# A minibinder on the strands of a DUF2249 domain

A tryptophan lies on a strand of the DUF2249 domain-containing protein from a Flavobacteriales bacterium, with phenylalanines on one side and arginines on the other. This mix of aromatic and charged surface is the target of a 92-residue minibinder. All structures and outcomes here are computed predictions, and none has been measured.

Target: MALAFKRVDIRGLSSKLATEKLVSSLNNRKKDEPLWLIDDKEPLDCYAYLIQENYLFETFIMSSREYRVFVGWSYN

Starting binder: QSPSEKKVDYYLRLLLSIFRELIEEAAANSDSDPFQIENLIRRFERFAERVAERIIKQFGISEEEIEKRLQKFFEEDSEFSGPDFKDLLRPQ

Backbone model:
Amino acid sequence: MALAFKRVDIRGLSSKLATEKLVSSLNNRKKDEPLWLIDDKEPLDCYAYLIQENYLFETFIMSSREYRVFVGWSYN
Amino acid sequence: QSPSEKKVDYYLRLLLSIFRELIEEAAANSDSDPFQIENLIRRFERFAERVAERIIKQFGISEEEIEKRLQKFFEEDSEFSGPDFKDLLRPQ
């Protein structure tokens, strides 16, 4: 089964732009459609948004330079 | 099939897809060591437990029914060569 999840790459973006890109991607997705958020570090401002909006998410560290944050559905 | 049943099945198939991606990419990386793969599996196990708890609470289905559906979907993806998915949901 090919992985068809949307990938949102925020590597190299400021915390503000990274969060804006995440929010835009979440607003433009189909309801409850998952996405991968990809960064080279822990995207702390993105976590704050996901927690604030009650999203199910988890970070998987694939390497020292690749952090994959799965973002699923919101409790709200 | 009801809309709620479709949504539950969607989320459970999603767990399998995440697991497959994590294991396949880790296995394809020639620099991966066994401890990195073990750490990914442990983190996925904790995440899968959170998803299952959420599904139980939100949709009112039993843990046994979740395990039954996951076993069915895992058998449909039997080409998957990673750890037995059923073991990921066992109490530790």
């Amino acid at each position: 089964m090919a992985l068809a999840f949307k990938r949102v790459d925020i590597r190299g973006l400021s915390s503000k732009l990274a969060t804006e890109k995440l929010v835009s991607s979440l607003n433009n997705r189909k309801k409850d459609e998952p996405l991968w958020l990809i960064d080279d570090k822990e995207p702390l401002d993105c976590y704050a948004y996901l927690i604030q909006e009650n999203y199910l998410f988890e970070t998987f560290i694939m390497s020292s330079r690749e952090y994959r944050v799965f973002v699923g559905w919101s409790y709200n | 099939q009801s809309p709620s049943e479709k949504k539950v099945d969607y989320y459970l198939r999603l767990l399998l897809s995440i697991f497959r991606e994590l294991i396949e990419e880790a296995a394809a990386n020639s620099d991966s060591d066994p401890f990195q793969i073990e750490n990914l599996i442990r983190r996925f196990e904790r995440f899968a437990e959170r998803v299952a708890e959420r599904i139980i609470k939100q949709f009112g289905i039993s843990e046994e029914e979740i395990e039954k559906r996951l076993q069915k979907f895992f058998e449909e993806d039997s080409e998957f060569s990673g750890p037995d998915f059923k073991d990921l949901l066992r109490p530790q």

The binder's first helix crosses that tryptophan, target Trp36, along with Phe5 and Phe70. Its second helix follows the target strand bearing Glu58 and Phe60. Each step edits the best design so far and is compared with it. Edits come in pairs, so an outcome belongs to both.

## The charged rim and its neighbors

Step 1 is E21Q/R50K. Binder Glu21 forms salt bridges with target Arg7 and Arg68, and both packs against and hydrogen-bonds to Trp36. Binder Arg50 pairs with target Glu58 and hydrogen-bonds to the Phe57 backbone. Predicted binding, given these edits, rises sharply, and both are carried forward.

Lys50 preserves the arginine's contacts, while Gln21 turns to target Leu3, packing on it and bonding to its backbone. Binder Arg43 and Arg46 gain salt bridges to target Glu42 and Glu58, respectively. The gain may come from a better seating of both helices.

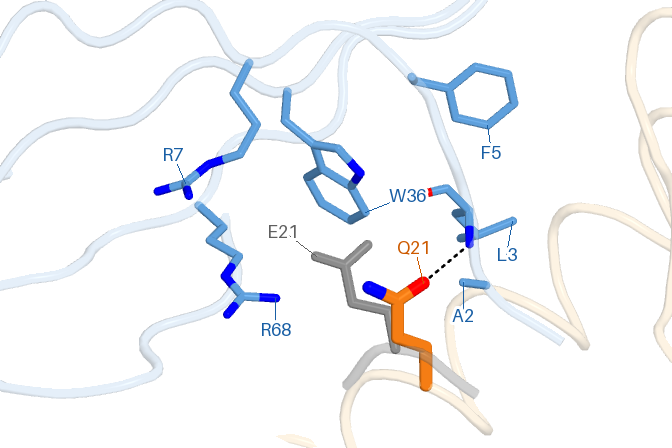
E21Q, with the old side chain in gray, the new one in orange, and target residues including Leu3, Arg7, Trp36 and Arg68 in blue. These views use one predicted model apiece and draw its polar contacts as dashes; the text goes by what most predictions agree on, which may be fewer bonds.

Step 2 is Y11H/Q36R. Binder Tyr11 rests on target Trp73, and binder Gln36 hydrogen-bonds to the backbone of target Met62. If edited this way, the binder is expected to bind less strongly, so the pair is set aside. His11 still meets Trp73, but Arg36 merely packs on Met62. Losing the backbone bond is one plausible cost.

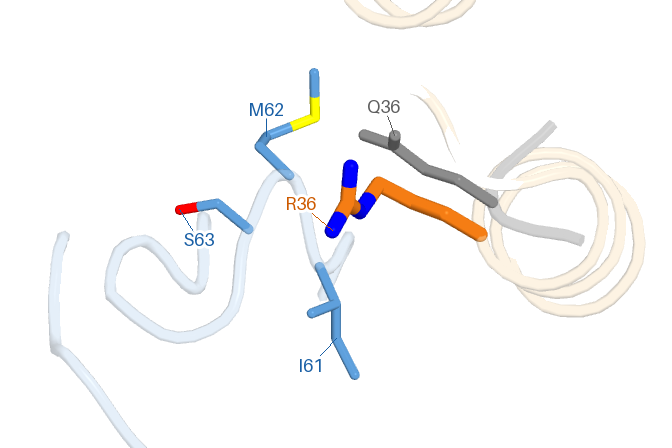
Q36R beside target Ile61, Met62 and Ser63.

Step 3 is E25Q/N39K. Binder Glu25 pairs with target Arg68, while binder Asn39 only grazes target Ile61. With these edits, the modelled binder appears to bind much less tightly, and neither is kept. Gln25 packs on Met62 and Arg68 but has no charge for a salt bridge, and Lys39 finds no lasting partner. The bridges gained in step 1 also disappear, suggesting a wider disturbance.

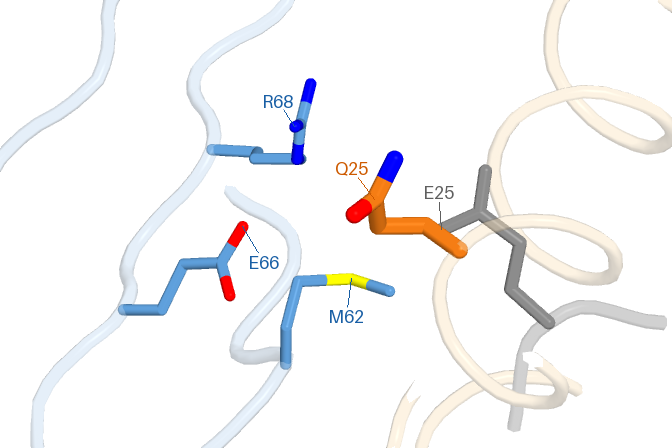
E25Q near target Met62, Glu66 and Arg68.

## The aromatic center

Step 4 is I18A/E25D. Binder Ile18 packs against target Leu3, Trp36, Phe60 and Phe70, and Glu25 pairs with Arg68. The computed verdict is reduced binding, and the edits are discarded. Asp25 retains the salt bridge. Ala18 touches Phe5, Trp36 and Phe70 but no longer Leu3 or Phe60. A methyl group probably fills this space poorly, though the shorter acid may also contribute.

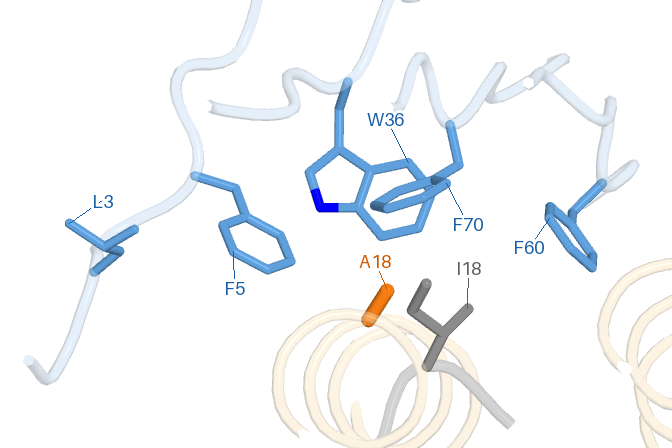
I18A among target Leu3, Phe5, Trp36, Phe60 and Phe70.

Step 5 is Y11H/I18A, combining the replacement of the binder tyrosine on target Trp73 with that of the central isoleucine. This variant's affinity is estimated to be far below that of the best design so far, which stands. His11 touches target Asp32 and Trp73, and Ala18 again misses Leu3 and Phe60. Binder Leu14 and Phe47 lose target Phe70 and Phe60, respectively, so the hydrophobic center seems to loosen.

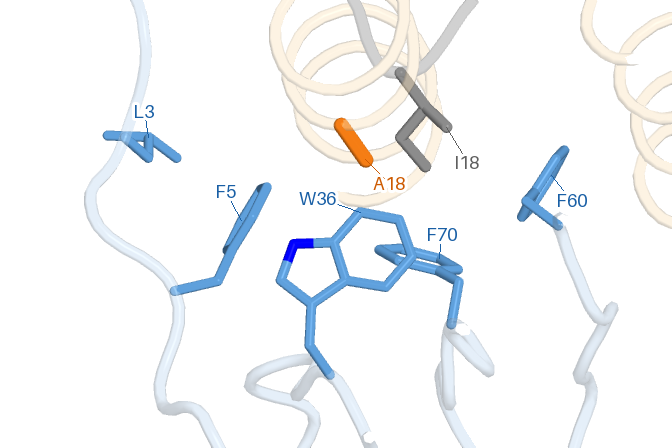
I18A with target Trp36 and the surrounding Leu3, Phe5, Phe60 and Phe70.

Step 6 is K7T/R43S. Binder Lys7 has no stable contact. Binder Arg43 pairs with target Glu42 and Glu58, bonds to the Thr59 backbone and lies on Phe60. Predicted binding drops, and the pair is left behind. Thr7 also lacks a partner, and Ser43 keeps only Phe60. The likely cost is the arginine, whose long stem and charged tip suit an aromatic ring next to acids.

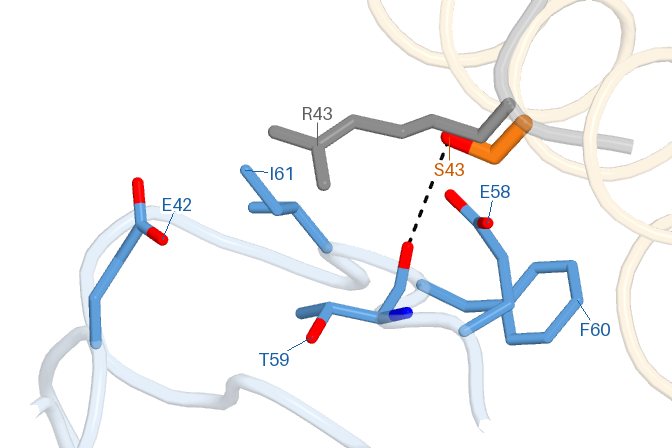
R43S near target Glu42, Glu58, Thr59 and Phe60.

Step 7 is F47I/V51A. Binder Phe47 spreads across target Leu56, Phe57, Glu58, Phe60 and Phe70, while binder Val51 brushes Leu56 and Trp73. So edited, the binder is expected to bind far less strongly, and the edits are dropped. Ala51 packs on Trp73, but Ile47 loses Leu56 and Phe57. A branched side chain probably cannot cover the strands as a broad ring does.

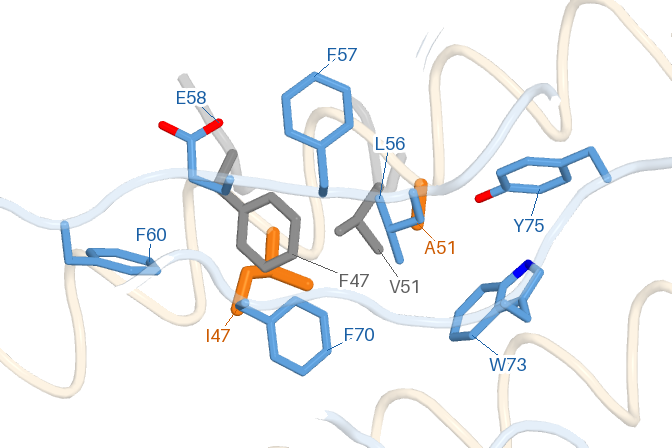
F47I/V51A against target Leu56, Phe57, Glu58, Phe60, Phe70 and Trp73.

## The edges near target Leu3 and Met62

Step 8 is Q21V/E25Q. Binder Gln21 bonds to the backbone of target Leu3, and Glu25 pairs with target Arg68. The modelled binder appears to hold the target less tightly, so neither edit stays. Val21 makes no consistent contact, and Gln25 packs on Met62 and offers Arg68 only a neutral hydrogen bond. Either lost polar interaction could account for the decline.

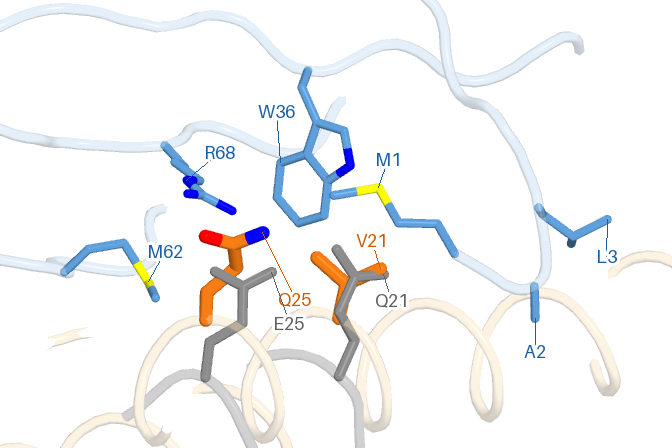
Q21V/E25Q with target Leu3, Trp36, Met62 and Arg68.

Step 9 is A26R/R46A. Binder Ala26 scarcely reaches target Met62, and binder Arg46 pairs with target Glu58. The predicted verdict is greatly reduced binding, and the pair is rejected. Arg26 packs on Met62 and bonds to its backbone, but Ala46 loses touch with the target, and the bridge from binder Arg43 to target Glu42 disappears. The new contact may be too little to offset weaker charge pairing.

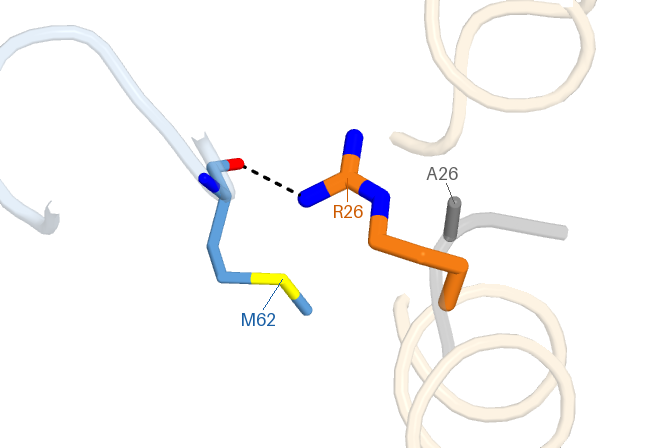
A26R beside target Met62.

## Around target Trp73 and Tyr75

Step 10 is L14A/R54F. Binder Leu14 packs on target Phe5 and Phe70. Binder Arg54 lies on target Leu56 and Tyr75 and bonds to the backbone of target Asn54. The variant's affinity is estimated to be higher than that of the best design so far, and both edits are adopted.

Phe54 gives up the hydrogen bond but adds Trp73 to its packing, a natural setting for a ring. Ala14 touches Phe5 and Trp73, while binder Tyr10 gains target Leu3 and Pro34, and binder Ser17 bonds to the Leu3 backbone. Aromatic packing, a resettled first helix or both could explain the gain.

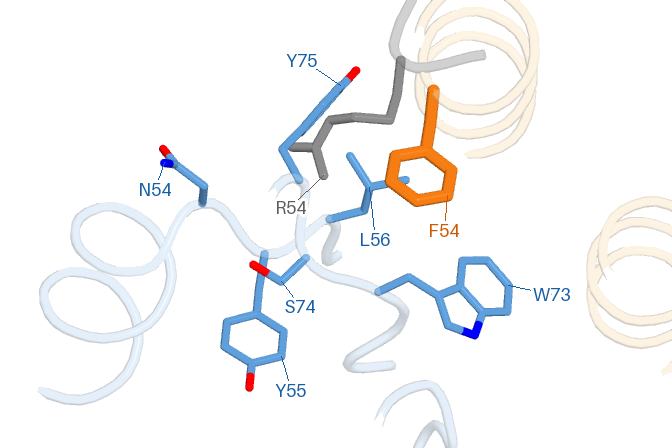
R54F among target Asn54, Leu56, Trp73 and Tyr75.

Step 11 is A26I/K57F. Binder Ala26 is at the fringe of target Met62, and binder Lys57 lies on target Tyr75. Predicted binding stays about level, so the step 10 design remains the base. Ile26 finds no firm contact, and Phe57 of the binder simply takes over the packing on Tyr75. The lysine's hydrocarbon stem may already do that job adequately.

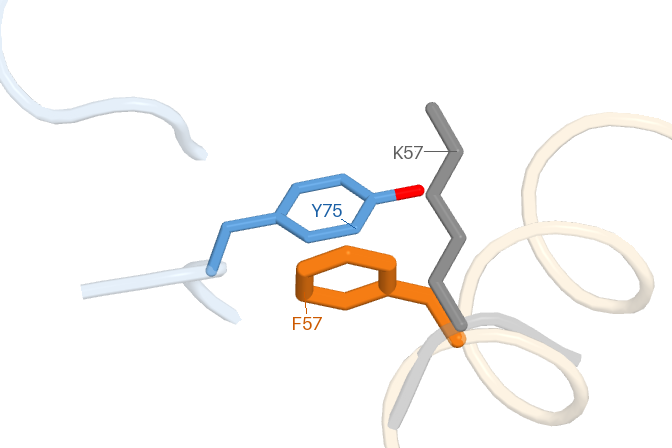
K57F against target Tyr75.

Step 12 is Y11S/A14T. Binder Tyr11 packs on target Trp73, and Ala14 on Phe5 and Trp73. With this pair, the binder is expected to bind less strongly, and the edits are not retained. Ser11 still touches Trp73, and Thr14 adds Phe70, but binder Ile18 loses target Phe5 and binder Lys57 loses Tyr75. Serine may offer too little surface, or threonine's hydroxyl may sit poorly among the rings.

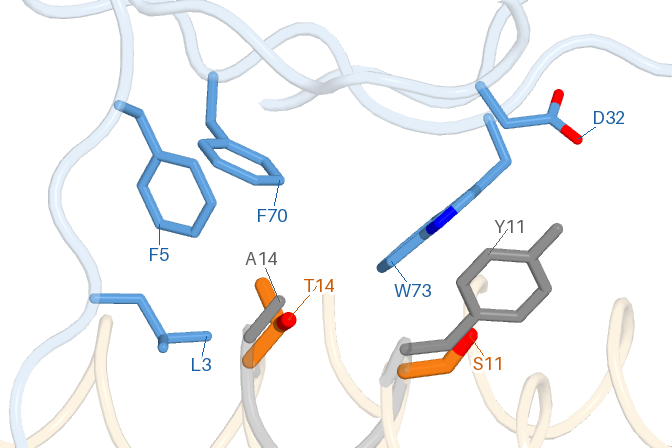
Y11S/A14T near target Phe5, Asp32, Phe70 and Trp73.

## The target's loops and central strands

Step 13 is R13L/E53M. Binder Arg13 skims target Met1 and Leu3, and binder Glu53 skims Tyr75. The modelled binder appears to bind about as tightly as before, and the pair is not taken up. Leu13 packs on Met1 and Leu3, while Met53 stays marginal. Binder Tyr10 loses target Pro34 and Ile18 loses Phe5, so gains and losses may cancel.

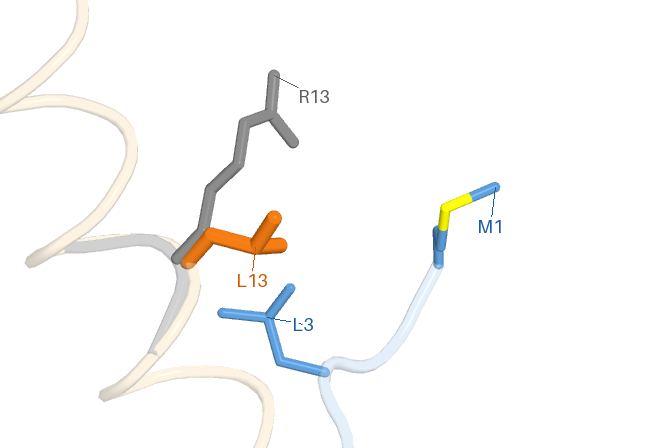
R13L beside target Met1 and Leu3.

Step 14 is Y11K/F80E. Binder Tyr11 rests on target Trp73, and binder Phe80, in a loop, has no regular target contact. The computed verdict is improved binding, and both edits are carried forward.

Lys11 keeps the packing on Trp73 and forms a salt bridge with target Asp32, which binder Lys7 relinquishes. Unlike the histidine and serine tried here, lysine combines a long nonpolar stem with a reliably positive tip, which may explain its fit. Glu80 stays off the target, so contacts do not reveal its contribution.

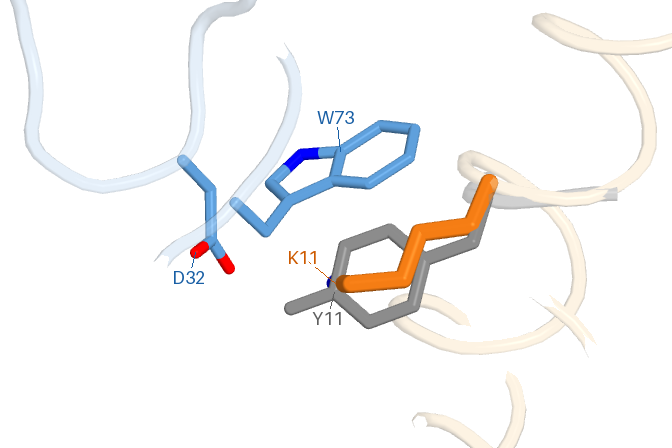
Y11K with target Asp32 and Trp73.

Step 15 is I18A/Q36R. Binder Ile18 now packs on target Phe5, Trp36 and Phe70, and binder Gln36 bonds to the Met62 backbone. Affinity is estimated to fall below that of the best design so far, which is retained. Ala18 loses Phe5, and Arg36 only brushes Ile61 and Met62. Backbone bonds from binder Arg43 and Lys50 also vanish. As before, thinner packing and lost hydrogen bonds are plausible causes.

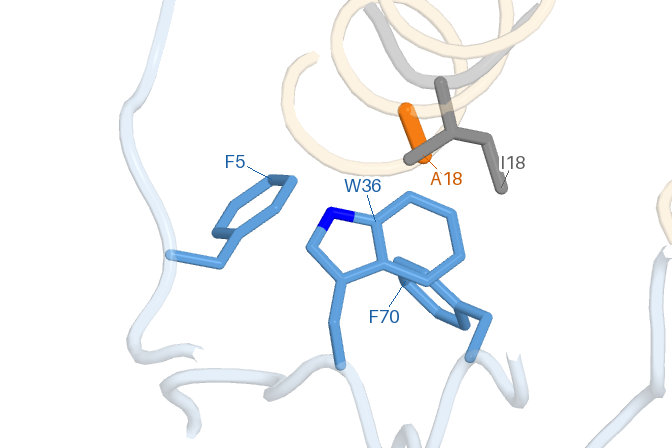
I18A against target Phe5, Trp36 and Phe70.

Step 16 is N29K/R43Q. Binder Asn29, in a loop, lightly touches target Met62. Binder Arg43 pairs with target Glu58, packs on it and Phe60, and bonds to the Thr59 backbone. Predicted binding drops steeply, and the edits are abandoned. Lys29 and Gln43 bond to the backbones of target Met62 and Ile61, respectively, and Gln43 keeps Phe60. Yet its bridge to Glu58 is gone, as is that from Lys11 to Asp32. Together with step 6, this suggests that position 43 needs its charge.

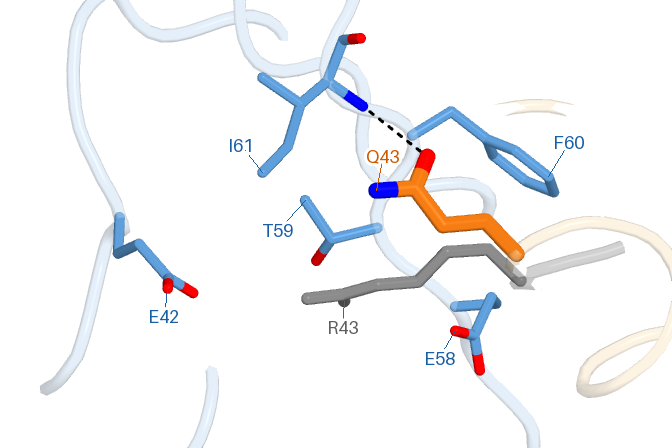
R43Q near target Glu58, Thr59, Phe60 and Ile61.

Step 17 is D77F/D84T. Binder Asp77, on the third helix, just reaches target Met1, and Asp84, in a binder loop, has no persistent contact. The edited binder is expected to bind about as strongly, so the pair is not adopted. Phe77 packs on target Met1 and Ala2, while Thr84 finds no partner. Covering a potentially mobile chain end may be worth little.

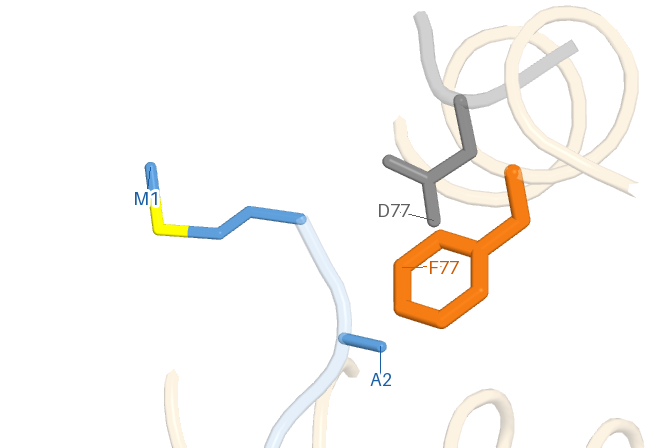
D77F beside target Met1 and Ala2.

## The interface as a whole

The best design overall comes from step 14 and carries Y11K/L14A/E21Q/R50K/R54F/F80E. It is predicted to bind far better than the starting binder, with a confidently modelled interface.

Final binder: QSPSEKKVDYKLRALLSIFRQLIEEAAANSDSDPFQIENLIRRFERFAEKVAEFIIKQFGISEEEIEKRLQKFFEEDSEESGPDFKDLLRPQ

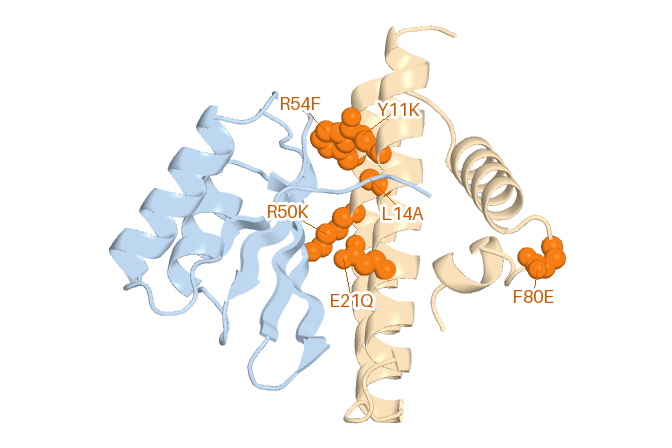
The final complex, with the target in pale blue, the binder in pale orange and the side chains that differ from the start as orange spheres.

The predictions favor a well-filled hydrophobic center. Binder Ile18 and Leu22 cover target Trp36 and its neighbors, Leu40 lies on Phe60 and Met62, and Phe47 spans the strands. Binder Phe54 suits the patch at target Trp73 and Tyr75, in combination with a small alanine at binder position 14.

Around that center, they favor matched charges: binder Arg43, Arg46 and Lys50 at target Glu58, Lys11 at Asp32, and Glu25 at Arg68. Binder Gln36 and Ser17 supply hydrogen bonds to the target backbone. Glutamine is also favored at binder position 21, although it has no firm contact in the final model.

With the caution that every edit had a partner, the predictions argue against shrinking binder positions 18 or 47, neutralizing 25, 43 or 46, and placing arginine at 36. Extra hydrophobic bulk at the margins, near target Met1 or at binder position 57, brings no predicted advantage.